Interviewer: A binder has to persuade a protein surface to give up its water, and this site mixes oily side chains with charged ones that are costly to bury. What chemistry suits it? The target is a DUF2089 domain-containing protein from Bacillota: MNKDEIPAWILSLDNEDIEFIRKFVLSSGSLKQIAKGYGVSYPTVRIRLDRIIQKIEMNVDLEKEPLISYVKQLAIENRINLDDAKNIIEKYKSERMNNNE

The starting design is a 64-residue helical minibinder: SSSPEIRAFIRLLGEVFVRLAAEEALSSPDPERYRRYARELREAIERGDTKRILEVSAEFLKSQ

The two are predicted to dock like this:
């Protein structure tokens, strides 16, 4: 694990999403307080939170990709080297990030 | 009494704040303050105490 690596789910969030999360933490999770601060209805804030959660879940679920799981399983079974498995996974992730520009 | 999805979200936020607090401890003139934030967050995540996760995370943000 690289100490400077930023989780993919954080990278999927834009600045407005990050500011929303900041407000969510500072309000102790009170969507009512957030709605009042933005001057919008509670359902509007809930929809926005749900969209942020969906972005996060999609990117967390990418770590559960069948290909990545298969490569890890091969390494666990000693059918490929652990270092090679790590390199294959990193190259795959890097190529997907470039294709999603 | 938040939904399961929101509770899972708060746990993920807690994991981010543990990392941020640990990183701040490495660069801060008061590293023990930030080590305490990280420790308290880890303990709250372990217990599933989502209210405490938010409380400590808010304290960390305000300390910035």
């Amino acid at each position: 694990m690289n100490k400077d690596e930023i989780p993919a789910w954080i990278l999927s969030l834009d600045n407005e999403d990050i500011e929303f999360i900041r407000k969510f933490v500072l309000s102790s999770g009170s969507l009512k307080q957030i709605a009042k601060g933005y001057g919008v209805s509670y359902p509007t804030v809930r929809i926005r939170l749900d969209r942020i959660i969906q972005k996060i879940e999609m990117n967390v679920d990418l770590e559960k990709e069948p290909l990545i799981s298969y490569v890890k399983q091969l390494a666990i079974e000693n059918r490929i080297n652990l270092d090679d498995a790590k390199n294959i996974i990193e190259k795959y992730k890097s190529e997907r990030m470039n294709n999603n520009e | 009494s938040s939904s399961p999805e929101i509770r899972a979200f708060i746990r993920l936020l807690g994991e981010v704040f543990v990392r941020l607090a640990a990183e701040e401890a490495l660069s801060s003139p008061d590293p023990e303050r930030y080590r305490r934030y990280a420790r308290e967050l880890r303990e709250a995540i372990e217990r599933g105490d989502t209210k405490r996760i938010l409380e400590v995370s808010a304290e960390f943000l305000k300390s910035q």

Designer: We can compare swaps in the binder, with each trial built on and judged against the incumbent, the best design so far. All structures and binding effects here are predicted, not measured.

Interviewer: After F9D/L54Y, does predicted binding go down?

Designer: Yes, a long way. In the starting design, F9 on helix 1 sits among target I21, F24, L49, I53 and I56, while L54 on helix 3 meets target F24, V25 and S28. The variant cannot be placed reliably. Burying aspartate in that oily cluster is probably costly, though the tyrosine may contribute.

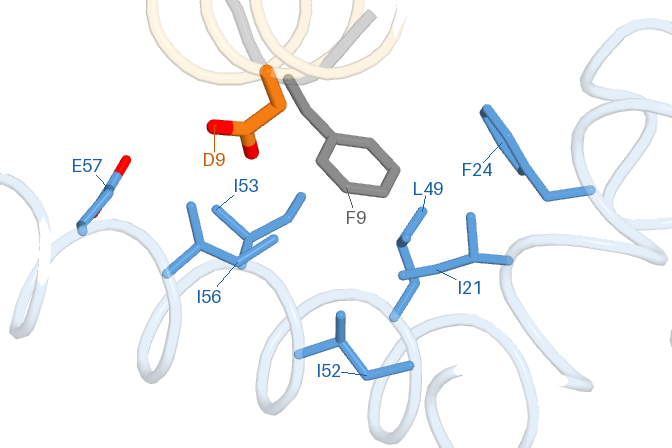
F9D laid onto the earlier pose near target I21, F24, L49 and I53, with the old side chain gray, the new one orange and target residues blue. Only one of the repeated predictions is pictured each time, with dashes for its possible hydrogen bonds; the text counts only contacts that most of the models share.

Interviewer: Is I6E/A8L an upgrade?

Designer: Yes, a predicted upgrade, and it becomes the incumbent. On helix 1, I6 rested against target L49, whereas glutamate forms a salt bridge with target R46. Position 8 has no stable contact before or after. Binder L12 also picks up target W9, while binder L13 loses target F24. Pairing opposite charges may help, but neither swap is tested alone.

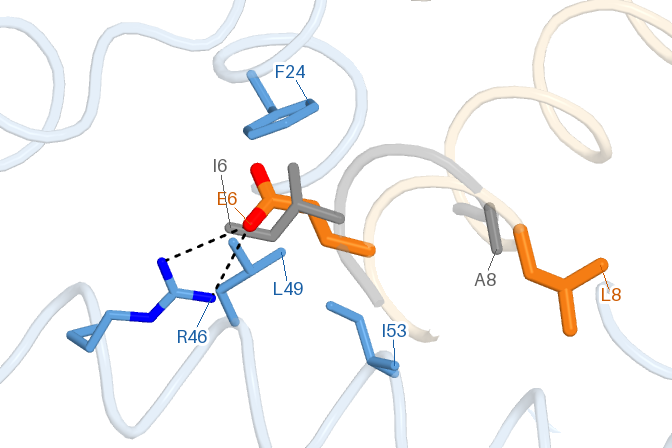
I6E/A8L with target F24, R46, L49 and I53.

Interviewer: Good or bad for binding: E23H/L54D?

Designer: Very bad, by prediction. Removing binder E23 from helix 1 might relieve repulsion from target E5, but L54D puts a charge where leucine covered target F24 and V25. No dependable pose emerges, so blaming the aspartate is an inference.

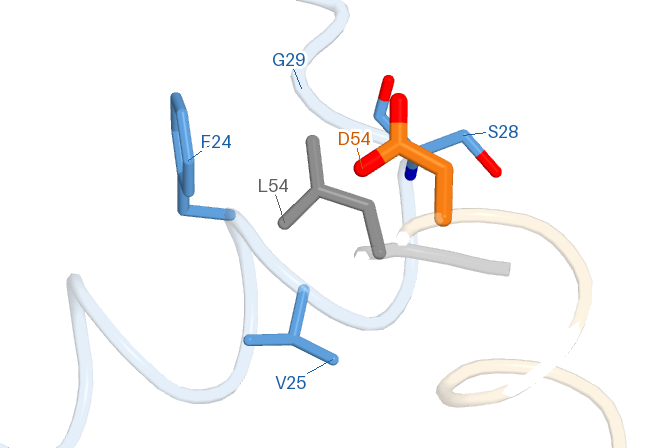
L54D laid onto the earlier pose beside target F24, V25 and S28.

Interviewer: Gain, loss or no change from E5G/L12K/L13P/L61V?

Designer: A large predicted loss. The incumbent's L12 and L13 both touch target W9, and its L61, on helix 3, meets target V25 and L26. The variant's placement is uncertain. Proline and glycine tend to destabilize helices, so helix 1 itself may suffer along with those contacts.

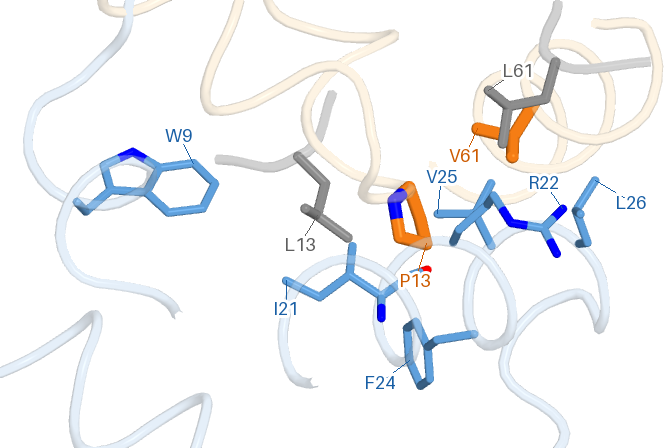
L13P/L61V laid onto the earlier pose near target W9, I21, V25 and L26.

Interviewer: Is V16L/R19E expected to enhance or reduce affinity?

Designer: It is expected to reduce it. On helix 1, leucine at 16 keeps target W9 and I10 but loses target P7. Position 19 exchanges a hydrogen bond to the backbone of target E5 for a salt bridge with target K72, and the binder shifts. A new salt bridge evidently need not mean a better fit.

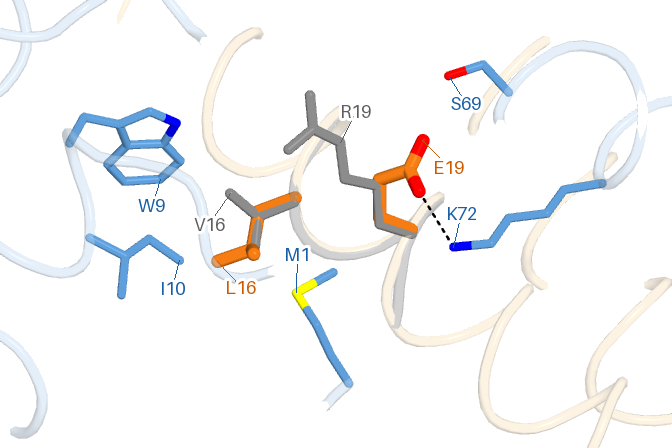
V16L/R19E, with the old binder laid onto the new pose, near target W9, I10 and K72.

Interviewer: Does predicted binding drop with V16M/R19A?

Designer: No, it rises instead, and both swaps carry forward. Methionine keeps target P7, W9 and I10, while alanine gives up the backbone hydrogen bond and settles against target I6. Binder F9 adds target I52, and binder L13 regains target F24. A flexible nonpolar chain beside a small one may let the helix seat better, but the credit belongs to the pair.

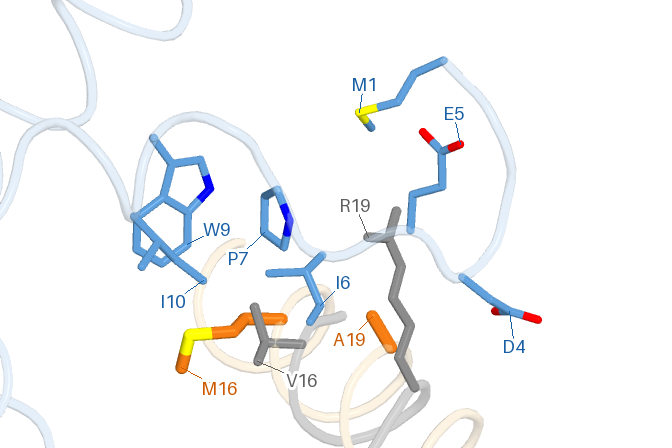
V16M/R19A with target I6, P7, W9 and I10.

Interviewer: Is I10S/L12F an upgrade?

Designer: No, a steep predicted downgrade. On helix 1, I10 normally leans on target F24, and binder L12 on target W9. Serine offers little oily surface, and phenylalanine may fit differently, but without a trustworthy pose their effects stay unresolved.

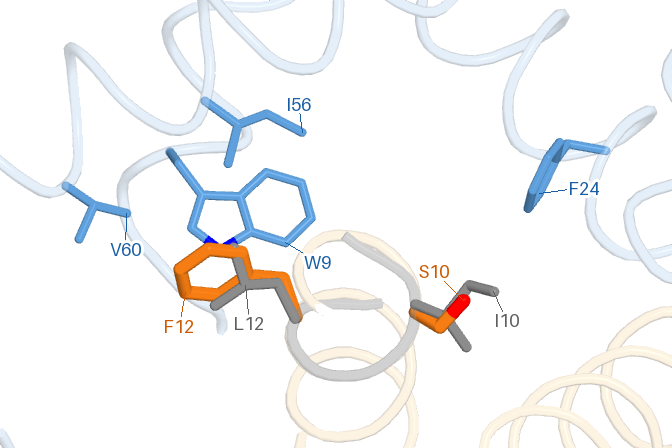
I10S/L12F laid onto the earlier pose near target W9, F24, I56 and V60.

Interviewer: Is E6I/G14A/A19R/S57I good or bad for binding?

Designer: Bad, and the predicted drop is large. Position 6 loses its salt bridge to target R46, arginine at 19 only grazes the target, and position 14 stays out of contact. Binder I57 gains a hold on target V25, but the pose moves, separating binder L12, M16 and F17 from target W9, P7 and V25, respectively. New salt bridges elsewhere apparently fail to compensate.

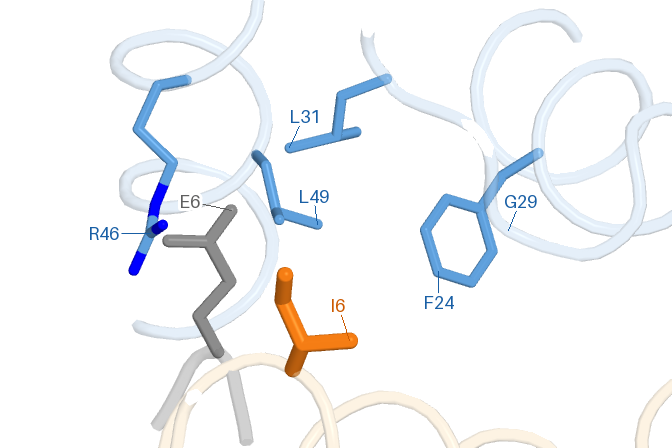
E6I with target F24, L31, R46 and L49.

Interviewer: Gain, loss or no change with E5Y/M16D/A19H/L54Y?

Designer: A heavy computed loss, with no convincing pose. Aspartate replaces the methionine lying against target P7, W9 and I10, probably a poor match for that nonpolar patch. L54Y appears in a losing design again, though again in company.

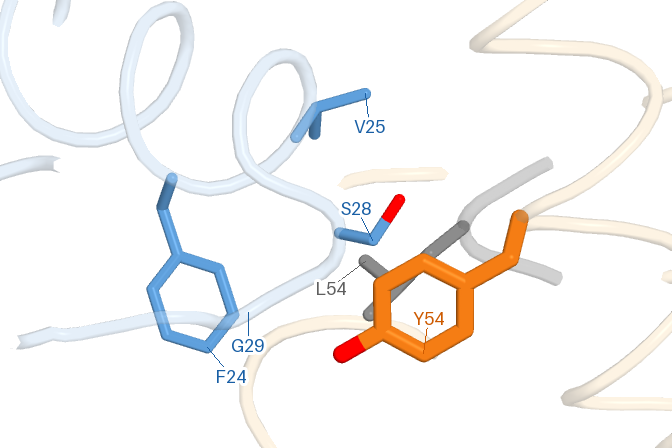
L54Y with target F24, V25 and S28.

Interviewer: Should S57V/A58Q enhance or reduce affinity?

Designer: It is expected to reduce it sharply. Both positions are on helix 3, where S57 skims target V25 and binder A58 sits against it. Larger side chains might crowd the approach, but the variant has no reliable placement to confirm that.

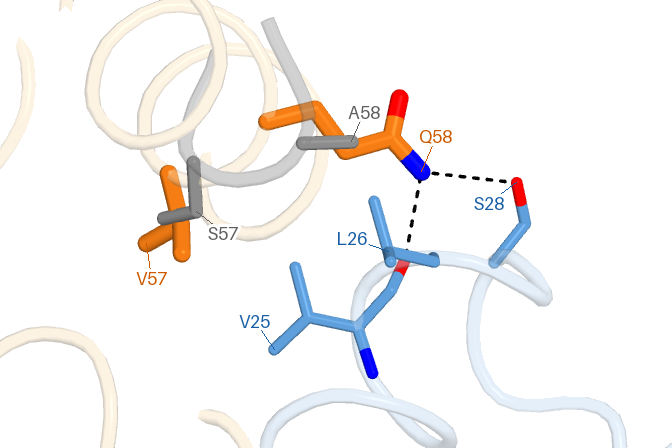
S57V/A58Q with target V25, L26 and S28.

Interviewer: Does modelled binding fall after F9I/V18R?

Designer: Yes, it falls far. Binder V18 only brushes target D4, whereas binder F9 fills the cluster around target F24, L49 and I53. Isoleucine is oily too, but smaller and branched near the backbone. The pose is unresolved, so I can only infer that the ring's size and shape matter.

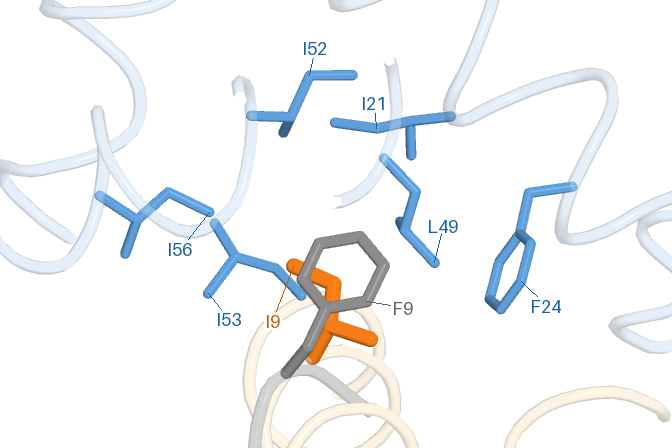
F9I with target I21, F24, L49 and I53.

Interviewer: Is I10V/L12V/R42L/L61I an upgrade?

Designer: No, a major predicted downgrade, with no secure pose. The valines shorten side chains that reach target F24 and W9. R42L removes helix 2's salt bridge to target D4, and L61I reshapes the residue against target R22, V25 and L26. Several modest disturbances may add up.

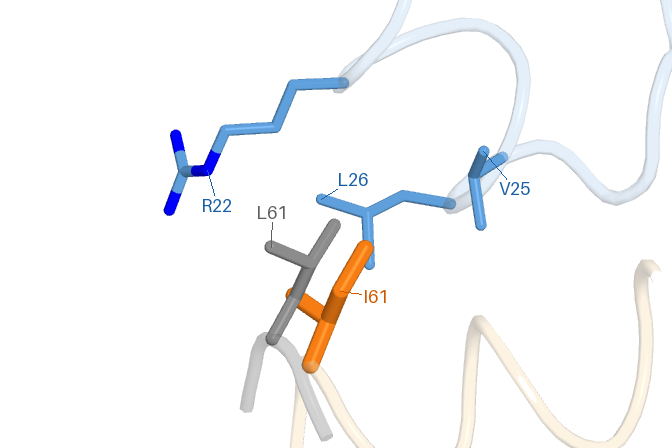
L61I with target R22, V25 and L26.

Interviewer: Good or bad for binding: E6F/F9S/L54I/L61F?

Designer: Very bad, as modelled. The swaps remove the charge paired with target R46, replace the ring in the oily cluster with a small polar group, and alter both leucines on target V25. Losing binder F9 is a plausible cause, though there is no credible pose to inspect.

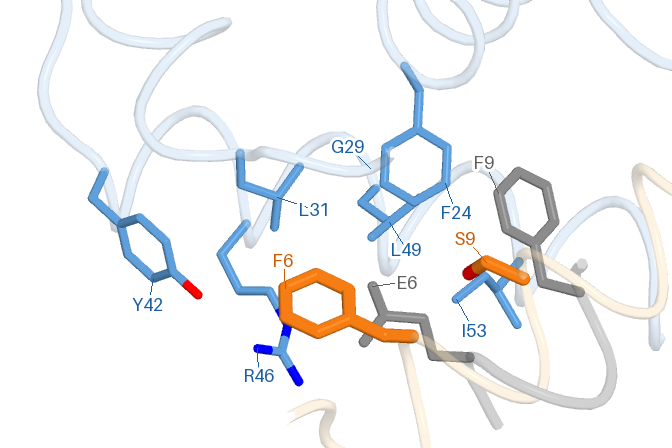
E6F/F9S with target F24, R46, L49 and I53.

Interviewer: Gain, loss or no change from F9I/M16A?

Designer: A large predicted loss. Both swaps shrink nonpolar side chains, one facing the cluster around target F24 and the other facing target P7, W9 and I10. The variant cannot be positioned with confidence, perhaps because both patches are left underfilled.

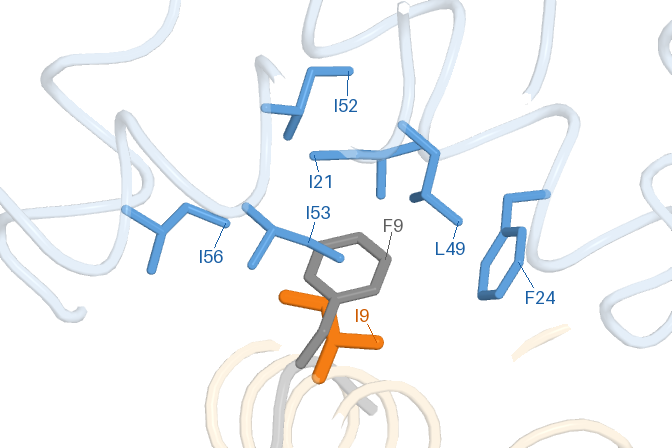
F9I with target F24, L49, I52 and I56.

Interviewer: Is E6I/L12Y/A22Q/K62R expected to enhance or reduce affinity?

Designer: It is expected to enhance it, and this becomes the incumbent. Tyrosine at 12 keeps target W9 and extends to target I56 and V60. Isoleucine at 6 gives up the salt bridge but lies against target R46 and L49. Binder Q22 makes only glancing contact with target D4, and binder R62 keeps target L26. The ring's wider reach is an appealing explanation, although it is not isolated, and the charge at 6 appears dispensable.

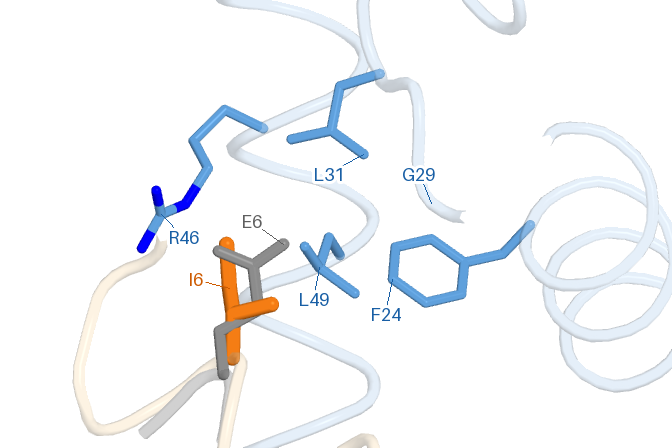
E6I with target F24, R46 and L49.

Interviewer: Is I10S/Y12Q an upgrade?

Designer: No, a severe downgrade in the prediction. Serine lets go of target F24, and glutamine retains target W9 but not target I56 or V60. Binder L54 also loses target V25. Both polar replacements seem to leave oily surface uncovered.

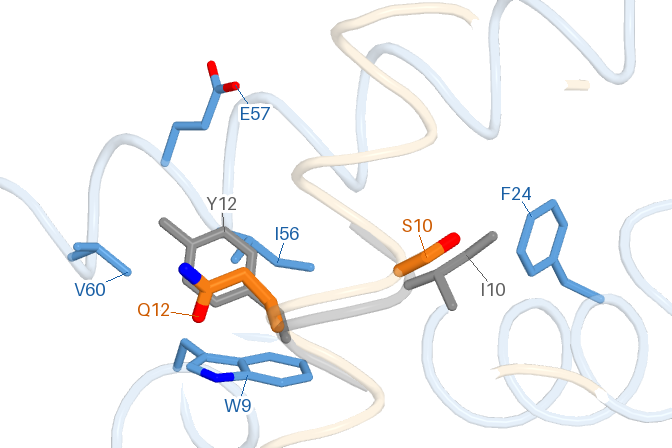
I10S/Y12Q with target W9, F24, I56 and V60.

Interviewer: Is F17V/S57V good or bad for binding?

Designer: Bad, by a wide predicted margin. On helix 1, F17 reaches target V25, and valine does not. Valine at 57 now meets that same residue, but binder L61 loses target R22 and L26. Touching one residue from another direction apparently does not replace the original packing.

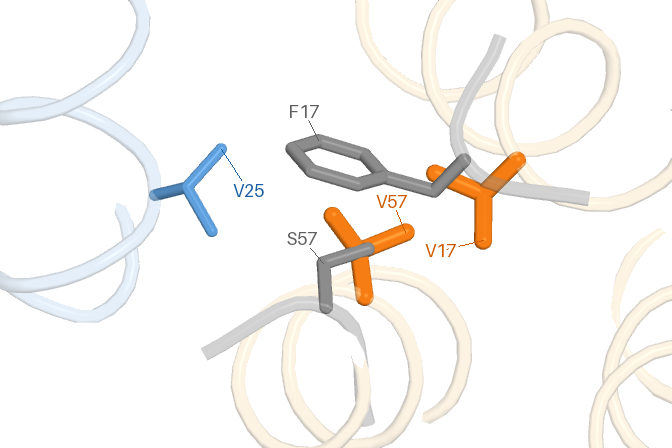
F17V/S57V with target V25.

Interviewer: Gain, loss or no change from E5I/Y12W/R42Y/A58K?

Designer: A predicted loss. Binder I5 gains target I53, and binder K58 hydrogen-bonds to target S28. However, tryptophan at 12 trades target V60 for target E57, the salt bridge to target D4 disappears, and binder F9, L61 and R62 each shed a contact. Those costs seem to outweigh the additions.

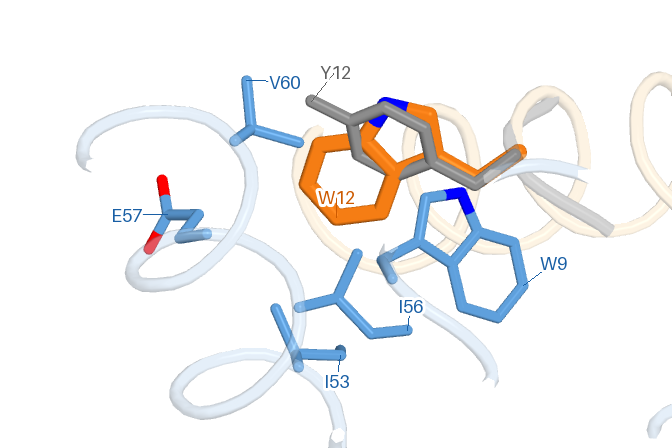
Y12W with target W9, I56, E57 and V60.

Interviewer: Should I10L/L20F/Q22M/L54K enhance or reduce affinity?

Designer: It is expected to reduce it greatly. Lysine at 54 hydrogen-bonds to the backbone of target S28 but abandons target F24 and V25, and leucine at 10 scarcely reaches target F24. Binder F20 moves from target I6 to target I10, binder M22 finds target M1, and binder R42 loses its salt bridge. Poorer coverage of target F24 is a likely contributor.

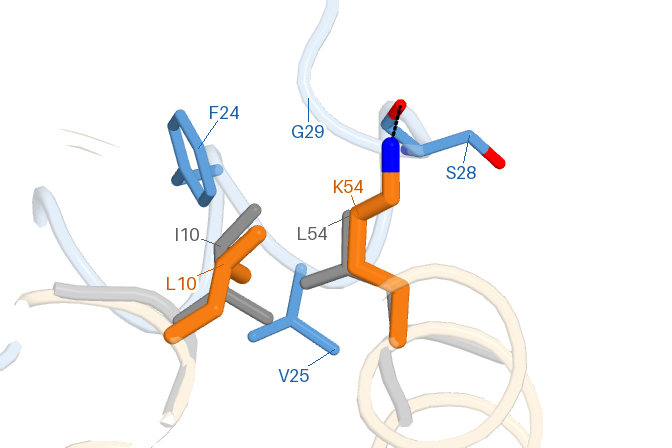
I10L/L54K with target F24, V25 and S28.

Interviewer: Which design comes out best overall?

Designer: The incumbent produced by E6I/L12Y/A22Q/K62R: SSSPEIRLFIRYLGEMFVALAQEEALSSPDPERYRRYARELREAIERGDTKRILEVSAEFLRSQ

Relative to the start it carries A8L/L12Y/V16M/R19A/A22Q/K62R, with position 6 back at isoleucine. It is predicted to bind far better, and its interface is modelled with confidence.

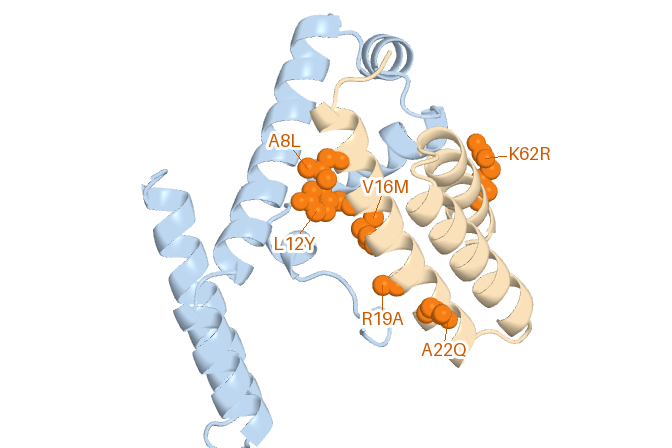
The final complex, with the target pale blue, the binder pale orange and side chains that differ from the start as orange spheres.

Interviewer: So what does this target want from a binder?

Designer: The predictions favor a broad, closely fitted nonpolar face. On binder helix 1, that means phenylalanine at 9 in the target's oily cluster, I10 and L13 against target F24, and phenylalanine at 17 against target V25. Tyrosine at 12 spans target W9, I56 and V60, while flexible methionine at 16 and small alanine at 19 suit the stretch from target I6 to I10. Position 6 accommodates isoleucine or glutamate.

On helix 3, they favor leucines at 54 and 61 to cover target F24, V25 and L26. On helix 2, arginine at 42 supplies a partner for target D4.

They disfavor charged or small polar residues at binder 9, 10, 16 and 54, shrinking the rings at 9 and 17, branched side chains at 57, and proline within helix 1. Because the swaps come in groups, each of these preferences is an inference, but designs that gain a polar contact while losing established packing repeatedly fare worse.